# A minibinder against poly(3-hydroxybutyrate) depolymerase

The starting design is a 71-residue helical minibinder that rests its second and third helices against poly(3-hydroxybutyrate) depolymerase from Hyphomicrobiales. All structures and outcomes here are computed rather than measured, so real binding may differ.

Target: MLVRIPAILFCVGLSLPATAAGMPCGGDTACVVEGGDYRIEMPGNSDVRGAYVFFHGYKGSAELQMRQHRDLVETAFAHHLAFVAVDGIDGSWSVPNAPSQDRDEFRFVSNVLDDLKTRYGFGAQNTVIGGFSLGASMAYYATCRMGNRVSAMVTFSGVFWDPLPVPSECVSGQPKAIHFHGRADRTFPLNGRAIGKSYHQGGAFRSVAVLREAAKCDITAGRKIVIDGIECDDVPGCQRGNSVLCIHDGGHEARANLLDAGLREVGFPE

Starting design: MDEETLKDMEEMSKVFEQFLKDKGLEGKFSPENQEHYNALFEYMLAYFSKLGYTPMEVFFLLIDLFDYRKI

Computed backbone of the complex, before any changes:
Amino acid sequence: MLVRIPAILFCVGLSLPATAAGMPCGGDTACVVEGGDYRIEMPGNSDVRGAYVFFHGYKGSAELQMRQHRDLVETAFAHHLAFVAVDGIDGSWSVPNAPSQDRDEFRFVSNVLDDLKTRYGFGAQNTVIGGFSLGASMAYYATCRMGNRVSAMVTFSGVFWDPLPVPSECVSGQPKAIHFHGRADRTFPLNGRAIGKSYHQGGAFRSVAVLREAAKCDITAGRKIVIDGIECDDVPGCQRGNSVLCIHDGGHEARANLLDAGLREVGFPE
Amino acid sequence: MDEETLKDMEEMSKVFEQFLKDKGLEGKFSPENQEHYNALFEYMLAYFSKLGYTPMEVFFLLIDLFDYRKI
């Protein structure tokens, strides 16, 4: 009975090619990696030049981002970028010093970046990382630990948590960056705050300073600029470009017009 | 606001009012006072952790409570 399970059934052609390419995914079908998944949509067929990899806010999801928050998705499309919505665990990110501790986020994000490179060719030259609120905190920590694997960071309304990483904990080759923060943000106050006795949010200025030091920016060459009517601090002479902090008059938000401006600033124009 | 979120805010409001009584902060509470903020977070965490809420859930519900009560 076992005599008929010869090498014929184990013919090499069945087992090798499909596993190398991975399972098809995209649109309504999540792309699964070890530790979780992401959703991806393309702007059109022939002119995709990279990806914007986005970490949603608390109680968000990749599915909700792609279904309900189309303004950011379509903004990335206008800049010829795929939109990659990364999925949190129960709508949250397990970043250092913050309350959630449900996943090894660095291993998970590394697996996402590996999968994007393998499937789509999105690597260090054409991957922009970003996020909103707690998802922007995720982007800050991911950029600190693996920023040499991305081209730029564009973030909104979230930063490191205290105690901040020291700059030497961040990899060399930090990308160019722009961060947008509301002066009236009561969820992630511009200067940080304590939350009970166990947690403390970092401030935007201190958090940007960590990445600027890691990027070896020339802080003495800092200047004030205006981007779409918003006052920004531009620090040039970083290893891979500039580091921009923009403080608008609004609150806790991410907007299509801010993403549009940010993608232009970091070298992904329409 | 959906019905489930409204129910949560009503429960949070009841706990907040009891916090104000227990701490002697009726008419005095300010979310910009860091000592008030921290005391409220710890009080809410102590109450809601027994109901299975995580500290992250309590933090964001507290933000929603301030909007709901216009404070």

On binder helix 2, Q34, Y37, N38, F41 and E42 follow the target stretch from R193 to Y199, combining nonpolar contact with hydrogen bonds, mostly to the target backbone. On helix 3, P55, M56, F59, F60 and I63 cover a largely hydrophobic surface formed by target Y58, P99, L134, T187, I195 and Y199. The backbone of the binder's terminal I71 hydrogen-bonds to target R186.

## Q34E/F60L/F66H

The mutant Q34E/F60L/F66H is strongly disfavored by the calculation relative to the starting design. Originally, binder Q34 hydrogen-bonds to the backbone of target A194, binder F60 lies against target Y58, and binder F66 has no consistent partner. The mutant cannot be placed reliably on the target, so its contacts offer no explanation.

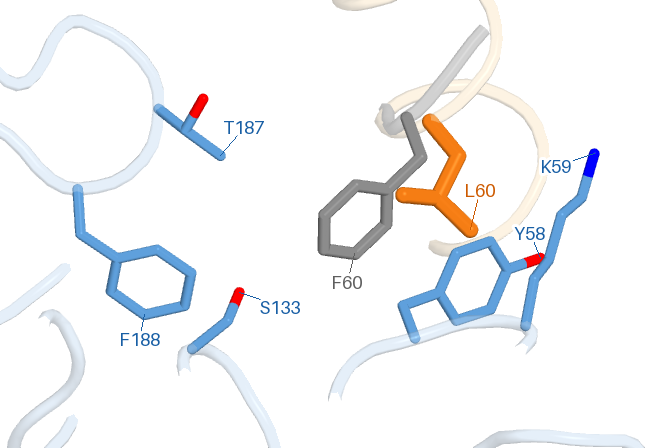
F60L laid onto the earlier pose near target Y58 and T187, with the old side chain gray, the new one orange and target residues blue. In every panel, a dashed line is a polar contact in that particular model; the text counts only contacts that most of the models share.

## I71L

Predicted affinity is essentially unchanged by I71L. Both residues hydrogen-bond to target R186 through their backbone, which probably explains why the side-chain swap matters little. The starting design remains the running best.

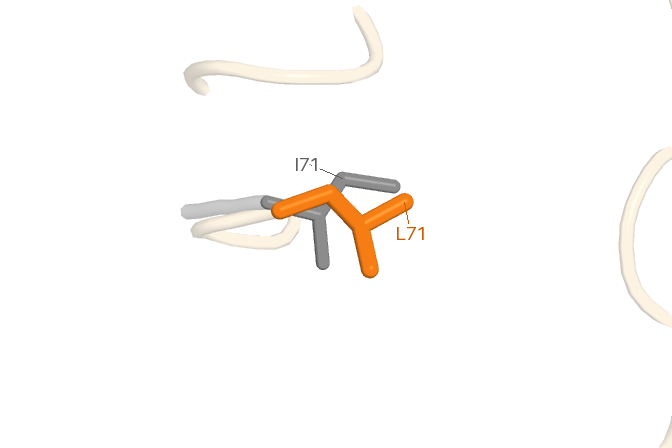
I71L, with no target residue near enough to be drawn.

## E57L

With E57L, predicted affinity increases sharply. The glutamate on helix 3 only grazes target Y58, whereas the leucine forms a backbone hydrogen bond to it. Binder M56 also gains contact with target S100, and binder F60 with target T187, while binder P55 loses target P99.

Because the new bond uses the backbone, the side chain may help indirectly: replacing a charge with a helix-friendly hydrophobic group could let the helix settle against the tyrosine. This mutant becomes the running best.

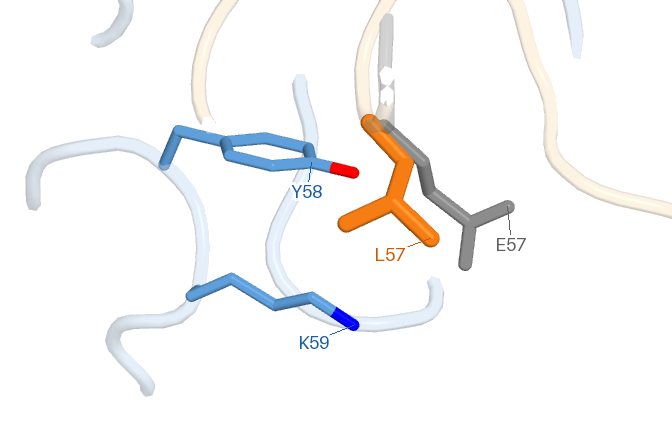
E57L beside target Y58 and K59.

## Q34Y/Y37E/L57W

Predicted affinity decreases steeply for Q34Y/Y37E/L57W. Binder Y34 touches target P189 and R193 but lacks the glutamine's bond to target A194. Binder E37 forms a salt bridge with target R193 while giving up target I195, and binder W57 keeps the backbone bond to target Y58. Among other changes, binder F41 loses target Y199 and binder I63 loses target T187. The new charge pair apparently cannot offset these losses, though no single mutation can be blamed.

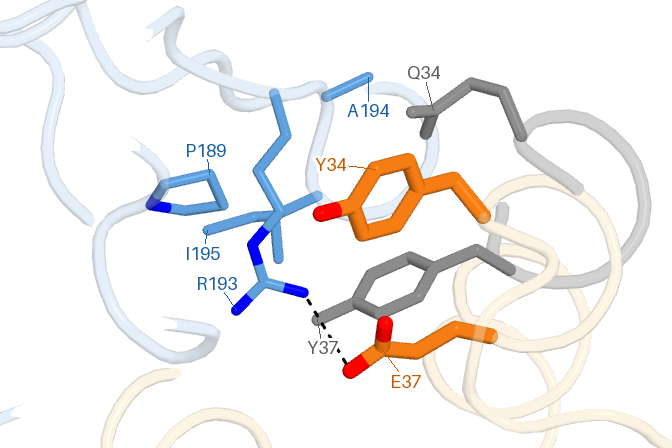
Y37E and Q34Y with target P189, R193, A194 and I195.

## F66E/D67M/I71L

The calculation heavily disfavors F66E/D67M/I71L. Binder E66 turns a glancing contact with target R186 into a salt bridge, but position 67 loses its light touch on that arginine and position 71 loses its backbone bond. The hydrogen bond from binder Y37 to target R193 also disappears, as does binder F60's contact with target T187. Since I71L alone is neutral in the starting design, the other two mutations, or the combination, are the likelier cause.

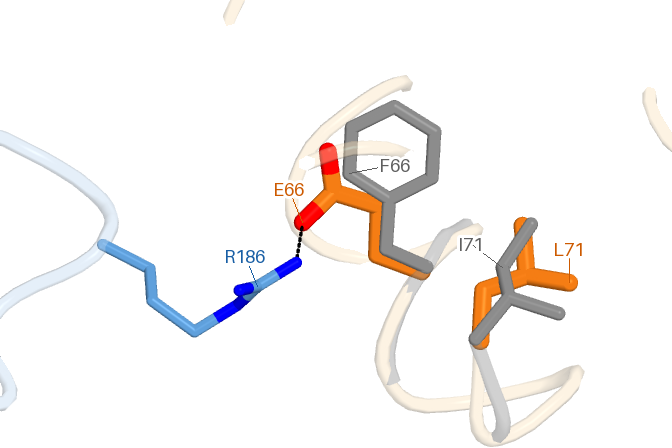
F66E and I71L around target R186.

## L57V

L57V decreases predicted affinity. Valine only brushes target Y58, without leucine's backbone bond, and binder F60 loses target T187, undoing gains that came with E57L. Hydrophobicity alone seems insufficient here, perhaps because the shorter, β-branched valine suits the helix less well. L57 stays.

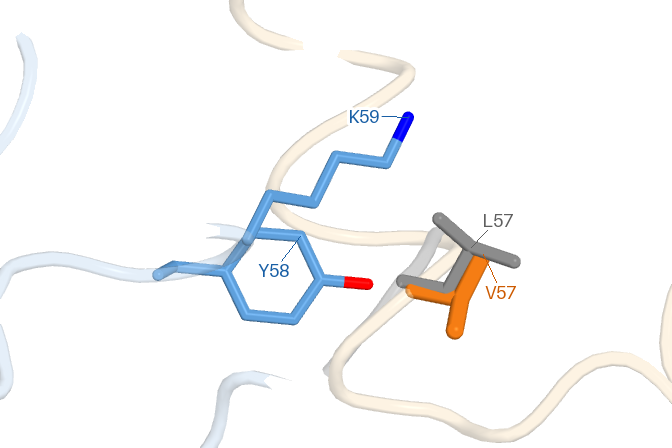
L57V next to target Y58 and K59.

## I63L

The I63L mutant is disfavored by the calculation. Isoleucine sits against target T187, whereas leucine meets target I195 and Y199 with the binder in a different pose. The side chains are equal in size, so the position of the branch may help set how helix 3 sits.

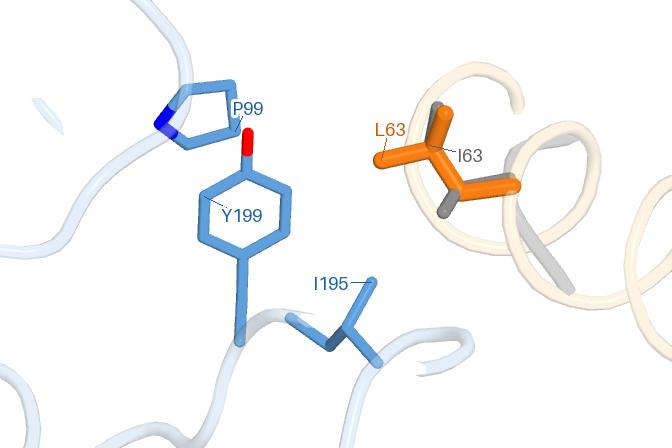
I63L near target P99, I195 and Y199, with the old binder laid onto the new pose.

## F41Q/E42S/F59Y

A large decrease in predicted affinity follows F41Q/E42S/F59Y. In the running best, both phenylalanines touch target I195, and binder E42 hydrogen-bonds to the backbone of target K197. The mutant sits differently: binder Q41 bonds to target Y58, binder Y59 lies against target Y58 and P99, and binder S42 has no lasting partner. Adding polarity around target I195 while shortening residue 42 plausibly undermines the original arrangement.

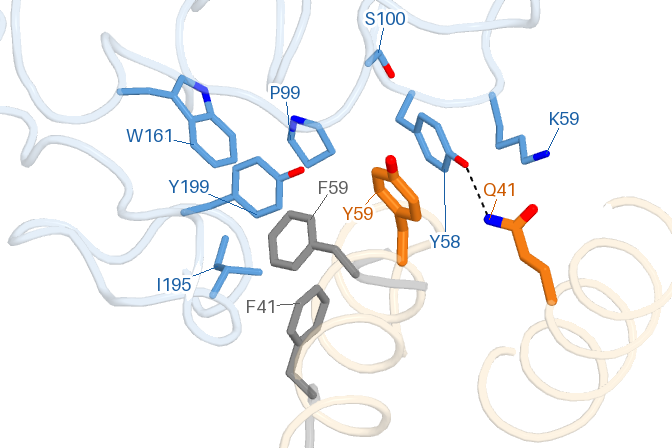
F59Y and F41Q among target residues including Y58, P99, I195 and Y199.

## F41I

On its own, F41I lowers predicted affinity. The phenylalanine spans target I195, G196 and Y199, but with isoleucine the binder adopts another pose, in which this residue merely skims target K59. The site probably needs the reach and flat face of the ring.

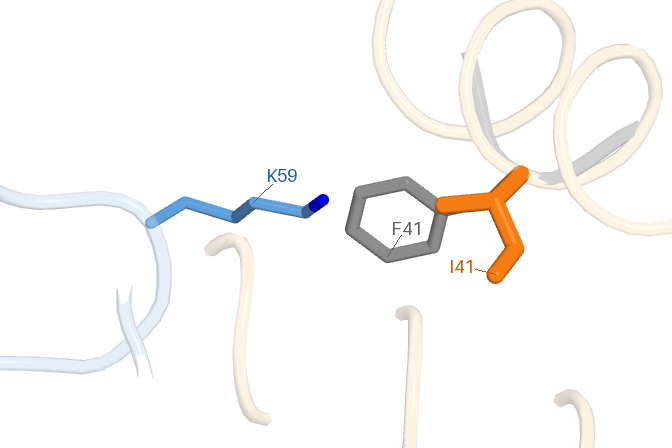
F41I near target K59, with the old binder laid onto the new pose.

## Y37F/T54G/I71L

The calculation favors Y37F/T54G/I71L. Binder F37 keeps the ring's contacts with target R193 and I195 without tyrosine's hydrogen bond, suggesting that the hydroxyl is dispensable. Binder G54, in the loop before helix 3, gives up a faint contact with target Y58, and binder L71 retains the backbone bond to target R186. Binder P55 regains target P99, while binder M56 loses target S100.

A more flexible loop may help seat the proline, but the gain cannot be assigned to one mutation. All three join E57L in the running best.

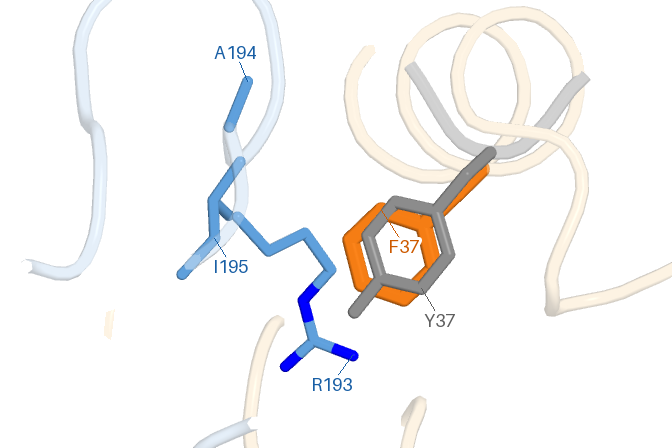
Y37F against target R193, A194 and I195.

## P55M

Predicted affinity falls sharply with P55M. Proline fits against target P99 and Y199, whereas methionine contacts target K59 and the pose shifts. Distant contacts go too: binder E32's salt bridge with target R186, binder Q34's bond to target A194, and binder F37's contact with target I195. A compact, rigid residue at the start of helix 3 therefore seems to position the wider interface.

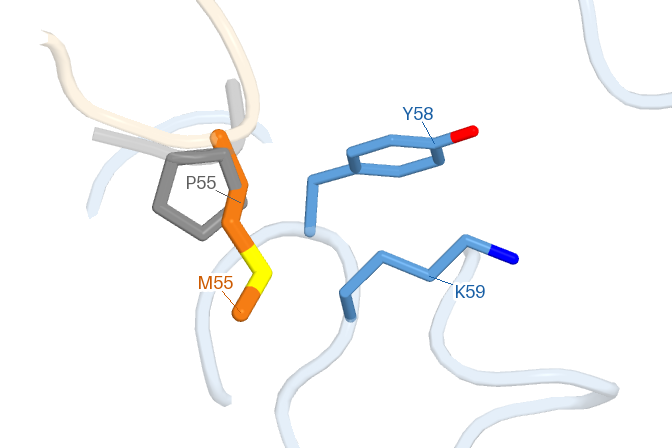
P55M near target Y58 and K59, with the old binder laid onto the new pose.

## F59L

F59L is strongly disfavored by the calculation. Leucine still touches target I195, as phenylalanine does, though binder F41 loses target Y199. The larger ring may support the surrounding hydrophobic cluster, but so small a change in contacts does not fully explain the drop.

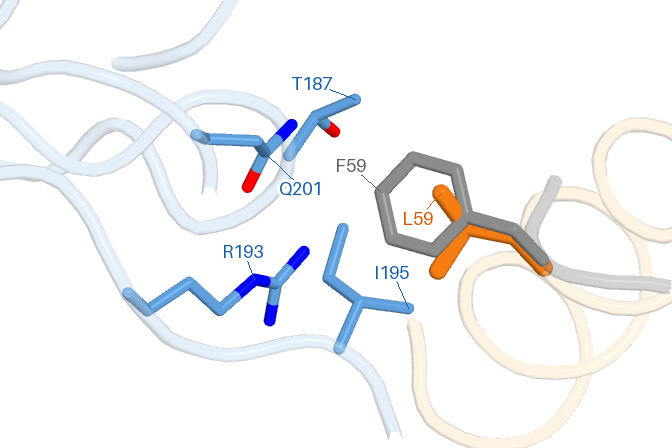
F59L with target T187, R193, I195 and Q201.

## P31N/F41W/F60P

For P31N/F41W/F60P, predicted affinity decreases greatly. In the running best, binder P31 lightly touches target R186, binder F41 covers target I195, G196 and Y199, and binder F60 meets target Y58 and T187. No reliable placement emerges for the mutant. Proline could disrupt helix 3 and tryptophan could crowd its site, but these effects cannot be separated.

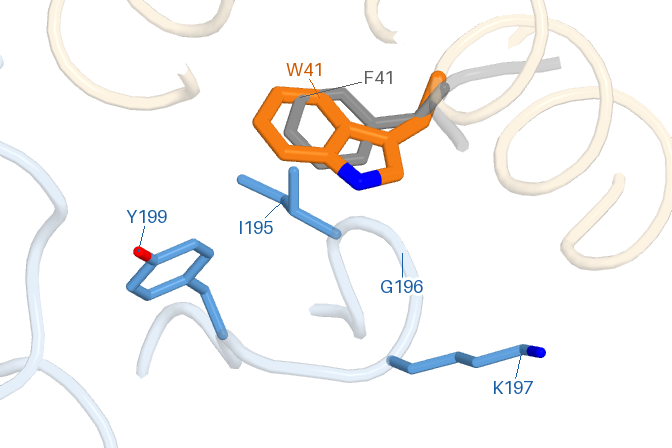
F41W with target I195, G196, K197 and Y199.

## T5F/G54S/L71I

T5F/G54S/L71I leaves predicted affinity about level. Binder position 5 has no regular target contact before or after, binder S54 picks up a faint touch on target Y58, and binder I71 keeps the backbone bond to target R186. Binder Q34 adds contact with target R193. These peripheral mutations appear tolerated together, but are not carried forward.

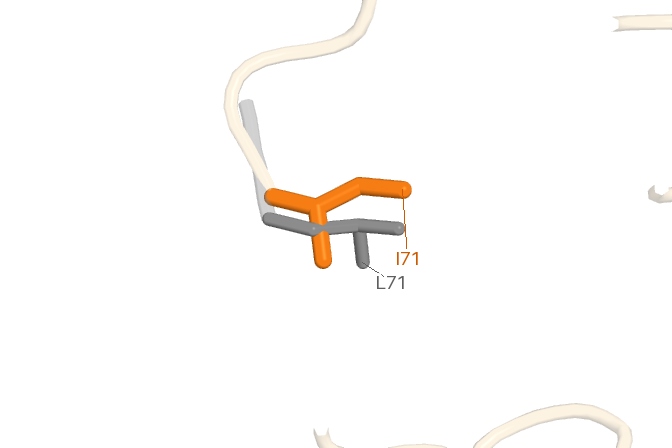
L71I, with no target residue within drawing distance.

## E42F

The calculation strongly disfavors E42F. Glutamate lies along target G196 and K197 and hydrogen-bonds to the latter's backbone, while the mutant has no dependable pose. Phenylalanine cannot make that side-chain bond, and its bulk probably suits this loop poorly.

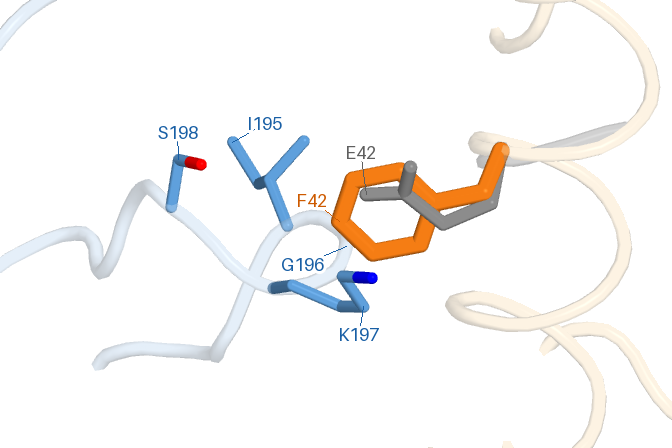
E42F laid onto the earlier pose beside target I195, G196, K197 and S198.

## Y37F/T54G/E57L/I71L and what the target wants

The best design overall carries Y37F/T54G/E57L/I71L. Its predicted affinity is far higher than the starting design's, and its interface is modelled with confidence.

Final design: MDEETLKDMEEMSKVFEQFLKDKGLEGKFSPENQEHFNALFEYMLAYFSKLGYGPMLVFFLLIDLFDYRKL

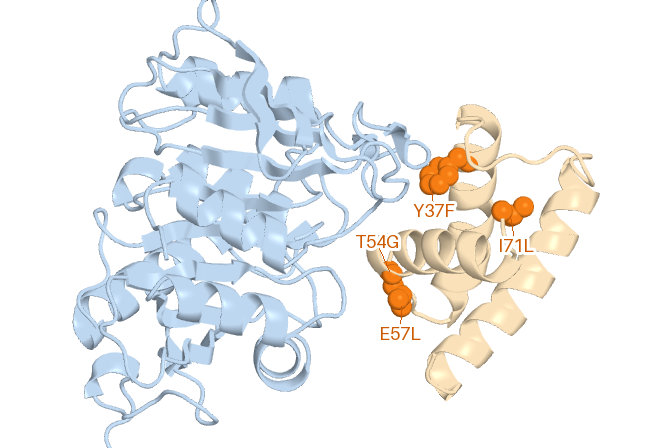
The final complex, with the target pale blue, the binder pale orange and the side chains that differ from the start as orange spheres.

The predictions favor an aromatic cluster of binder F37, F41 and F59 around target I195. Along helix 3, they favor proline at 55 against target P99 and Y199, leucine at 57 beside target Y58, and isoleucine at 63 on target T187. Binder M56 and F60 complete this hydrophobic face, though neither is mutated alone.

Around that core, the favored design keeps polar Q34, N38 and E42 to hydrogen-bond with the target backbone at A194, G196 and K197. Target R186 pairs with binder E32 and the backbone of binder residue 71, where leucine or isoleucine serves.

The predictions argue against aliphatic replacements for the rings at binder positions 41 and 59, and against phenylalanine at 42, methionine at 55, glutamate or valine at 57, and leucine at 63. They also disfavor the mutants that gain a salt bridge to a target arginine while losing established packing and hydrogen bonds.